Designing a minibinder against a Bacillota transcriptional repressor

The target is a transcriptional repressor from Bacillota, possibly a single domain of it: MDTIVKKLRDAGLKVTPQRLAIYKMLLSTKGHPTADEICRTVKESIPGLSFNTVYKTLLSLEEKGLVQRLDVGQDCDRFDANTRSHVHLVCLNCGKVSDFGDDTPACVADLTGRIKRESDWDIRTASFAAYGYCPECRGTGGTELTPGASRA

The starting design is a minibinder of 91 residues: GPPPETLEDYYEQTKKELDKYFDKLGYSDSDKETLKEIFIALLKYTIDSEDPEAKKEYDDLIEKAEKEGGLPRSEYEKILKEAYQALFGEQ

The two are predicted to dock like this:
Amino acid sequence: MDTIVKKLRDAGLKVTPQRLAIYKMLLSTKGHPTADEICRTVKESIPGLSFNTVYKTLLSLEEKGLVQRLDVGQDCDRFDANTRSHVHLVCLNCGKVSDFGDDTPACVADLTGRIKRESDWDIRTASFAAYGYCPECRGTGGTELTPGASRA
Amino acid sequence: GPPPETLEDYYEQTKKELDKYFDKLGYSDSDKETLKEIFIALLKYTIDSEDPEAKKEYDDLIEKAEKEGGLPRSEYEKILKEAYQALFGEQ
């Protein structure tokens, strides 16, 4: 917790309970919650919390580089305290967003390095998304069967 | 004041701000100490909402204050909400 206080302070943000609670939640989760999901998680403990306050808090954290907004083609933005380059897996049936591997898999680093060298762009960050069907949706009646599916 | 370096610094700075806030509103010293204690418990619950002991401590303190202070829980919650907005309200 003292690390979170230090990160907010070092970013030049006033330390407030909503910033601490939201940032702590995002650091502790492997999920990629929407602002609405974040609001529902923290609203019982924060007096008078509004969705607008949650969203403004997320934008301030993003502006300071403490969180990243993920645009994976869904209805609303998702947020991630892991701001390093990494890979997301997006389920076309249920919308689940998962991480592939640990922070910045070697293949992402290699591809990003190649893009920098070959494009001559100043690449600041990169993220990759693969779209398909999660294990829960793939084999349990959500989609077309693969060859030989349903054998066990 | 100076930015807090630790969570403990944050709580201590908040207590000082609350003391000034409640003084301006004319609360007695006894009422101020009760309200500050409950407010800090609320902050701990806010910051560590997954800790069931943080929620329990907050609930226990507000129930104790209700029994001893004679105000209903909803009035304590209103006072805490107004203090929260005064200290931490965003634009």

The site centers on target Pro17, with Val15 and Leu20 nearby. On one side lie the target's Met1, Asp2, Val5 and Arg9, and on another its Ser45, Ile46 and Pro47. Every structure and outcome here is computed, and none is measured. Each step makes substitutions in the binder and is compared with the current lead, initially the starting design.

What happens with Glu5Asp and Glu90Lys? Binder Glu5 grazes target Asp2, Val5 and Arg9, while Glu90 forms a salt bridge with target Arg19. The pair is predicted to be neutral, so the starting design stays. Asp5 rests against target Val5 and Lys6 and pairs with Arg9, whereas Lys90 finds no steady partner. One salt bridge may simply offset the loss of another.

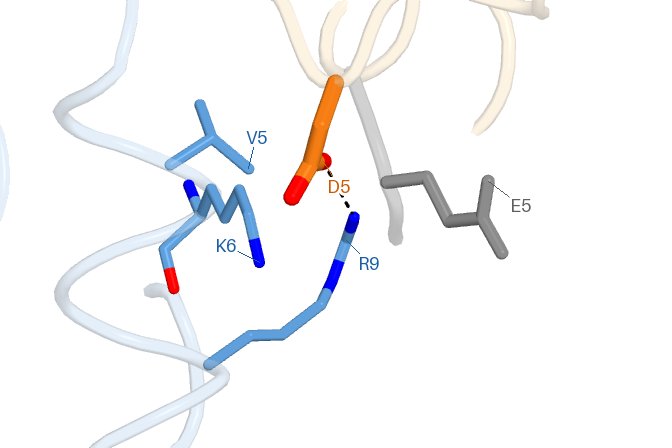
Glu5Asp is shown near target Val5, Lys6 and Arg9, with the old side chain gray, the new one orange and target residues blue. Here and below, any dashes link polar atoms that lie close in one sampled model; the description keeps to bonds found in a majority of the models.

How do Leu42Val, Tyr45Phe and Lys55Glu fare? In the binder's second helix, Leu42 touches target Pro47 and Tyr45 touches target Ser45; Lys55, in the third, has no steady contact. Predicted affinity is far lower, and the set is dropped. The variant cannot be placed reliably on the target. Shorter, branched valine may reach less far and suit a helix less well, but the three effects cannot be separated.

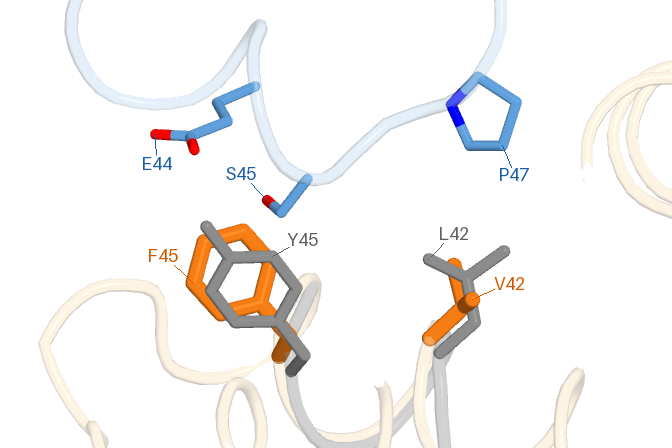
Leu42Val and Tyr45Phe are overlaid on the earlier pose beside target Glu44, Ser45 and Pro47.

What follows from Pro4Trp and Leu7Val? Binder Pro4 lies against target Val5 and Val15. Leu7, in the first helix, contacts target Met1 and Val5 and makes a backbone hydrogen bond with Asp2. Predicted affinity is about the same, and neither is kept. Trp4 has no steady contact, while Val7 retains target Met1 and Asp2, suggesting that some packing at this edge is dispensable.

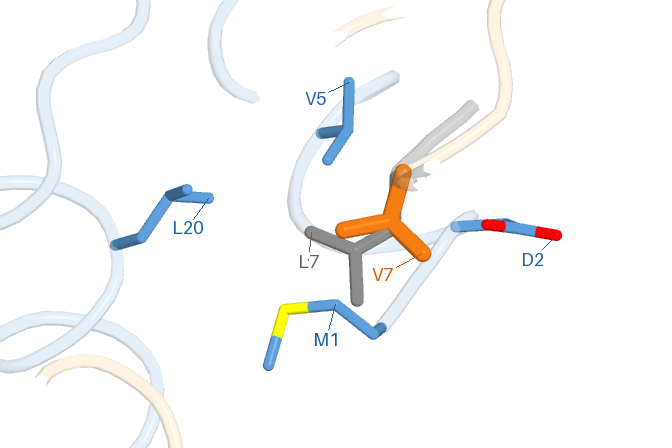
Leu7Val appears with target Met1, Asp2, Val5 and Leu20.

What do Lys81Tyr and Phe88Leu do in the binder's fourth helix? Lys81 touches target Pro47; Phe88 covers target Thr16 and Pro17 and has a backbone hydrogen bond with Gln18. The step is disfavored by the calculation and set aside. No dependable binding geometry emerges, though leucine may be a poor replacement for a flat ring against proline.

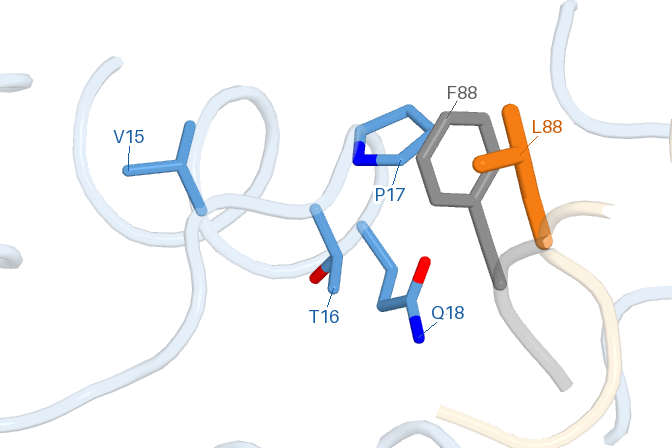
Phe88Leu is drawn beside target Val15, Thr16, Pro17 and Gln18.

And Lys81Phe with Phe88Asn, replacing the same contacts with target Pro47 and Thr16 through Gln18? This pair is predicted to be deleterious and is discarded. Its placement is also uncertain. Both this step and the previous one remove the ring at binder position 88 and the charge at 81, so either loss could be responsible.

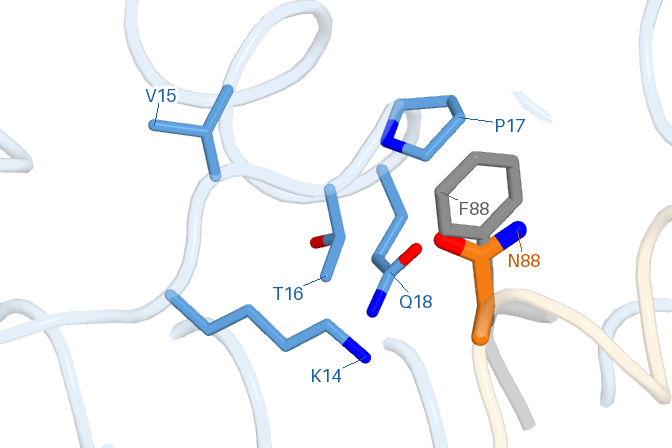
Phe88Asn is shown with target Lys14 through Gln18.

What comes of Leu42Val, Leu43Asp and Tyr45Phe? The original residues touch target Pro47, Pro17 and Ser45, respectively. Predicted affinity is lower, leaving the current lead in place. There is no trustworthy model of the new contacts. A carboxylate beside nonpolar proline could be costly, but the other two substitutions also occur in an earlier disfavored set.

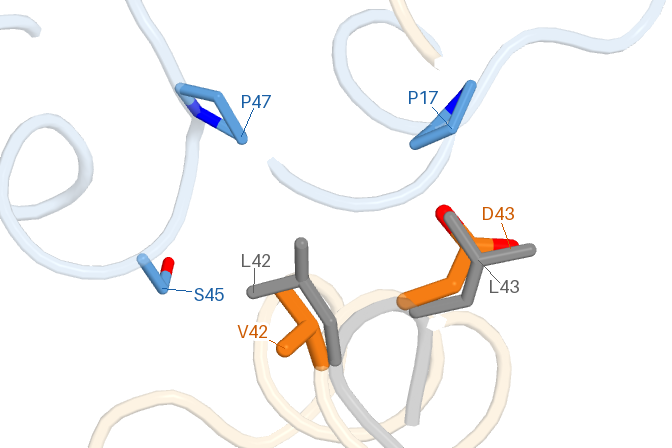
Leu43Asp and Leu42Val are superimposed on the earlier pose near target Pro17, Ser45 and Pro47.

How does the design respond to Glu50Asp and Phe88Tyr? Binder Glu50 sits in a loop without a steady partner, and Phe88 lies over target Thr16 and Pro17. The calculation favors this variant, which becomes the current lead. Asp50 forms a salt bridge with target Lys24. Tyr88 preserves the ring packing, although the backbone hydrogen bond with target Gln18 disappears. The new charge pair may help, but neither substitution is tested alone.

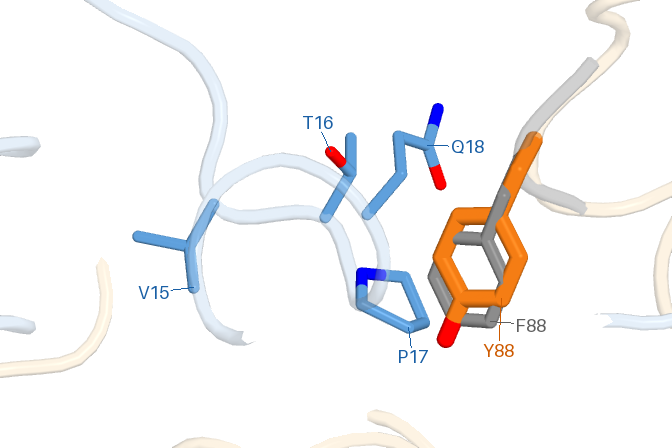
Phe88Tyr appears against target Val15, Thr16, Pro17 and Gln18.

What is the effect of Tyr10Ser, Leu43Val and Tyr84His? Binder Tyr10 contacts target Val15 and Leu20, and Leu43 meets target Pro17. Tyr84 spans target Pro17, Ile46 and Pro47 and hydrogen bonds to Gln18. The combination is predicted to be strongly deleterious and is not kept. No reliable complex results; shrinking three side chains plausibly strips too much cover from the target's nonpolar center.

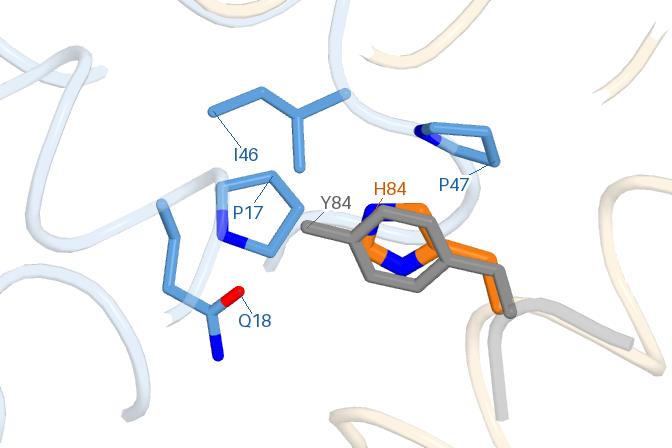
Tyr84His is drawn among target Pro17, Gln18, Ile46 and Pro47.

What about the loop substitutions Pro4Leu and Asp48Thr? Binder Pro4 touches target Val5 and Val15, and Asp48 pairs with target Lys24. Predicted affinity is lower, so both are dropped. Leu4 keeps target Val15 and gains a backbone hydrogen bond with Arg9, but Thr48 has no lasting contact. Since replacing Pro4 is tolerated in an earlier step, the lost salt bridge is the likelier cause.

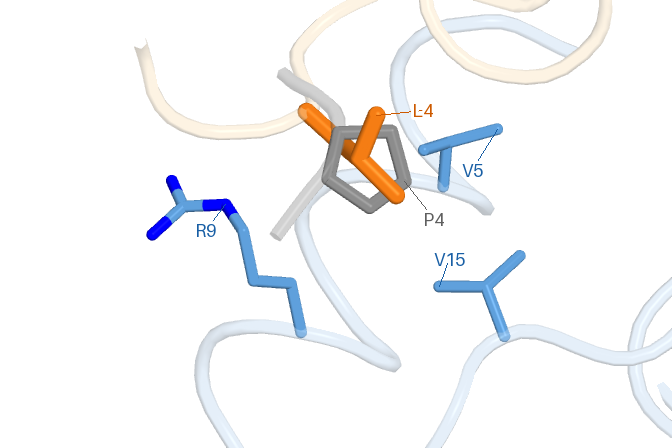
Pro4Leu is shown near target Val5, Arg9 and Val15.

Where do Leu7Arg and Glu90Met take the design? Binder Leu7 sits against target Met1 and Val5, with its backbone bond to Asp2, while Glu90 now only brushes target Thr53. The calculation strongly disfavors the pair, and the current lead stands. The new contacts cannot be assigned with confidence. Given the earlier tolerance of valine, position 7 may need a nonpolar side chain.

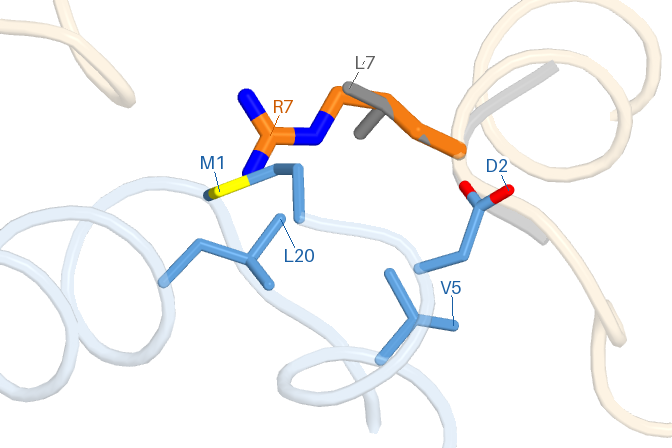
Leu7Arg is laid onto the earlier pose beside target Met1, Asp2, Val5 and Leu20.

How do Glu5Val and Leu87Asp compare with the current lead? Binder Glu5 lightly touches target Asp2, Val5 and Arg9, and Leu87 has a backbone hydrogen bond with target Lys14. The step is predicted to be deleterious and is abandoned. The bound arrangement is uncertain, so contacts do not explain the result.

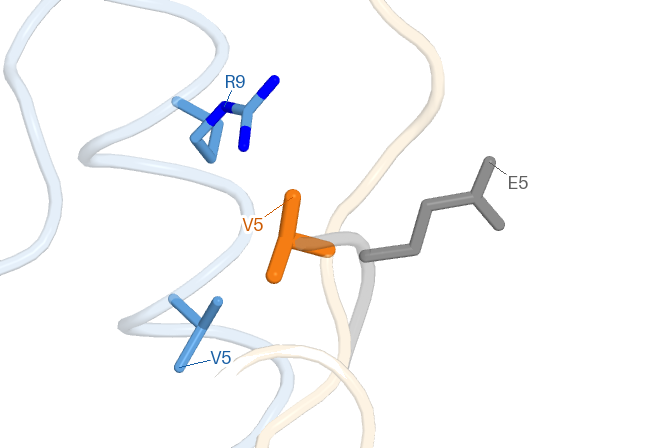
Glu5Val appears next to target Val5 and Arg9.

What happens with Tyr84Ile and Tyr88Met? Both binder rings touch target Pro17, the first also reaching Gln18, Ile46 and Pro47 and the second Thr16. Predicted affinity is lower, and the tyrosines stay. Ile84 retains only target Pro17; Met88 contacts target Pro17 and Gln18, with a backbone bond to the latter. Binder Leu87 also loses its bond to target Lys14. Broad rings probably span this surface better than aliphatic chains.

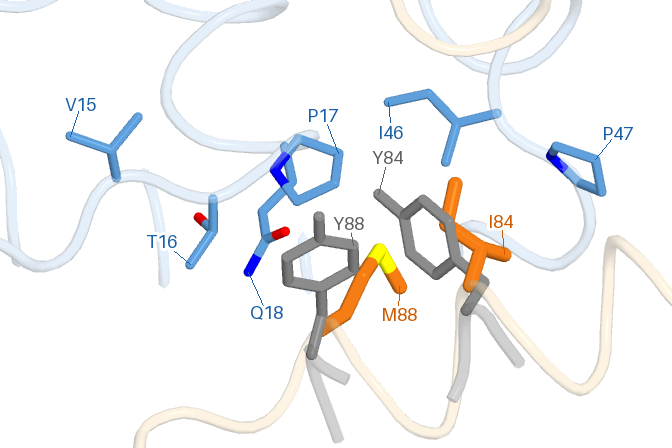
Tyr88Met and Tyr84Ile are shown with target Val15 through Gln18, Ile46 and Pro47.

What do Tyr45Trp and Thr46Ile bring? Binder Tyr45 touches target Ser45, while Thr46 contacts target Pro17 and Ile46 and hydrogen bonds to the Ser45 backbone. Predicted affinity is far higher, and both enter the current lead. Trp45 covers target Glu44 and Ser45. The binder's Ile46 gives up the hydrogen bond but nestles against target Pro17, Ser45 and Ile46, and binder Ser49 gains a hydrogen bond to target Ser45. A larger ring and a more hydrophobic neighbor likely improve the fit, though their shares are unknown.

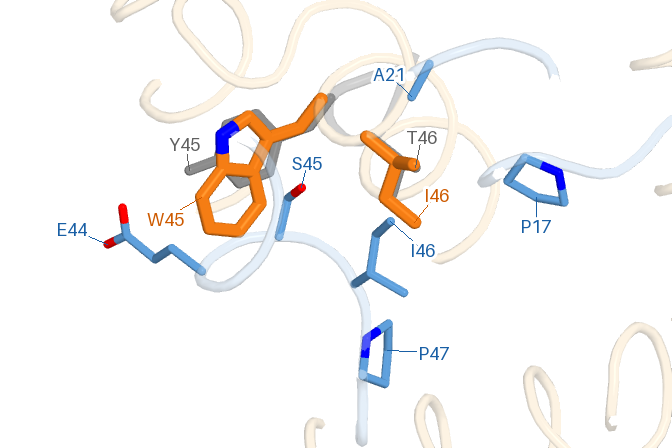
Thr46Ile and Tyr45Trp are drawn with target Pro17, Ala21 and Glu44 through Pro47.

How do Glu90Arg and Gln91Leu affect the binder's tail? In the current lead, Glu90 hydrogen bonds to target Thr53 and forms a salt bridge with Lys56; Gln91 has no steady contact. The pair is disfavored by the calculation and left behind. Arg90 loses both interactions, and Leu91 merely skims target Gln18 and Thr53. Charge reversal may matter more here than in the neutral step containing Glu90Lys because the glutamate now has different partners.

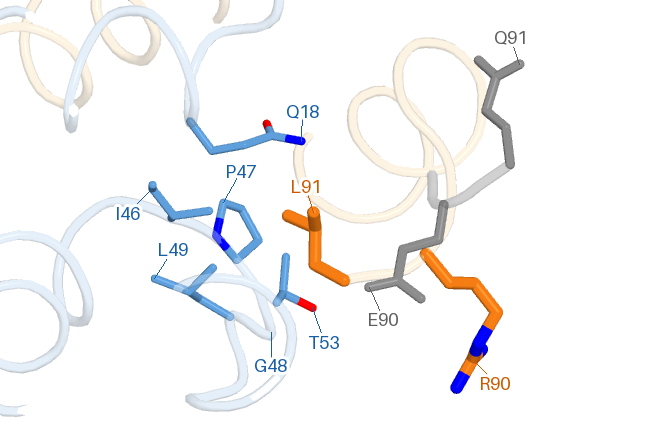
Gln91Leu and Glu90Arg appear near target Gln18, Pro47 and Thr53, with the old binder laid onto the new pose.

What results from Ile46Tyr and Ile47Val? Binder Ile46 meets target Pro17, Ser45 and Ile46, and binder Ile47 touches target Met1 and Leu20. The step is predicted to be strongly deleterious, so both isoleucines remain. Tyr46 trades target Pro17 for Pro47, while Val47 keeps its partners and adds a backbone bond with target Lys24. Binder Leu42 and Trp45 lose their packing, suggesting that tyrosine is too bulky and displaces the helix.

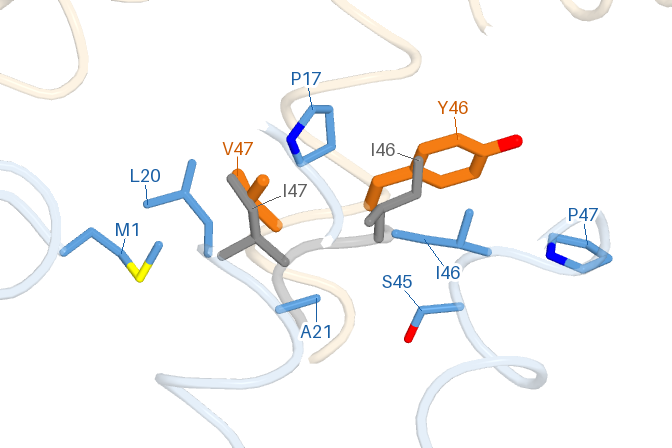
Ile46Tyr and Ile47Val are shown among target Met1, Pro17, Leu20, Ser45, Ile46 and Pro47.

How do Tyr10Phe, Ser49Arg and Tyr84Phe fare? Binder Tyr10 contacts target Val15 and Leu20; Ser49 touches target Val42 and hydrogen bonds to Ser45; Tyr84 covers target Pro17, Ile46 and Pro47 and hydrogen bonds to Gln18. The set is predicted to be beneficial and becomes the current lead. Phe10 adds target Pro17, Arg49 lies along target Thr41 and Val42, and Phe84 packs against target Gln18 in place of the bond. Binder Ile47 and Tyr88 gain backbone bonds with target Lys24 and Gln18, respectively. Removing hydroxyls may suit the nonpolar center, although arginine could also contribute.

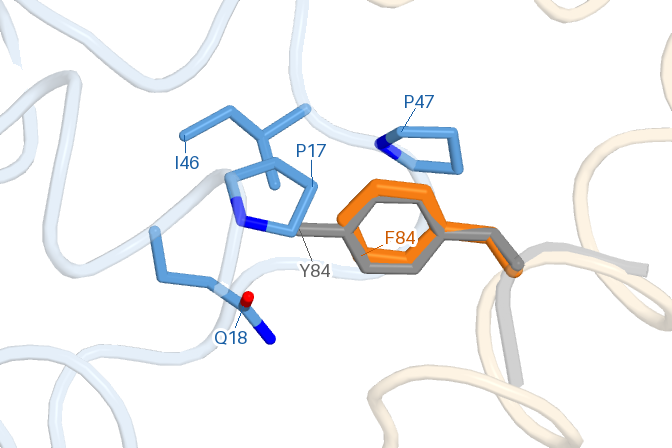
Tyr84Phe is drawn beside target Pro17, Gln18, Ile46 and Pro47.

The best design overall carries Tyr10Phe, Tyr45Trp, Thr46Ile, Ser49Arg, Glu50Asp, Tyr84Phe and Phe88Tyr. Its interface is confidently modelled, and its predicted affinity is far higher than the starting design's: GPPPETLEDFYEQTKKELDKYFDKLGYSDSDKETLKEIFIALLKWIIDRDDPEAKKEYDDLIEKAEKEGGLPRSEYEKILKEAFQALYGEQ

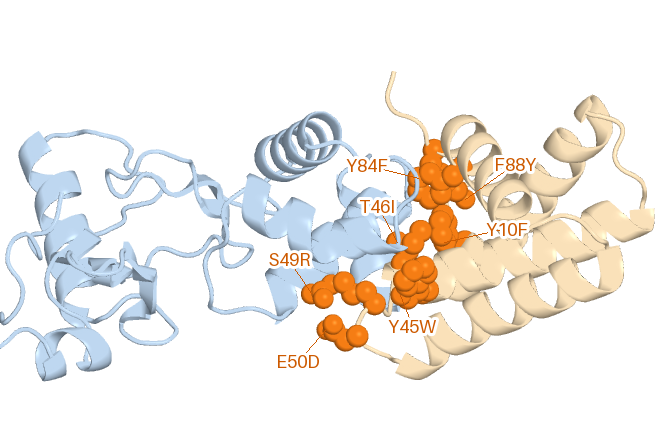
The whole complex shows the target in pale blue and the binder in pale orange, with side chains that differ from the start as orange spheres.

The predictions favor a binder that surrounds target Pro17 with nonpolar surface: aromatic rings at binder positions 10, 84 and 88, leucine at 43 and isoleucine at 46. Around that core, they favor tryptophan at 45 over target Glu44 and Ser45, and aliphatic side chains at 7 and 47 near target Met1. At the rim, binder Asp48 pairs with target Lys24 and binder Arg49 lies along the target's Thr41 and Val42; the salt bridge from binder Asp50 does not persist in the final model.

Because the substitutions come in groups, advice on any single position is an inference. The calculations argue against shrinking the central rings, putting charge at binder positions 7 or 43, removing the acid at 48, and crowding position 46 with a large aromatic side chain.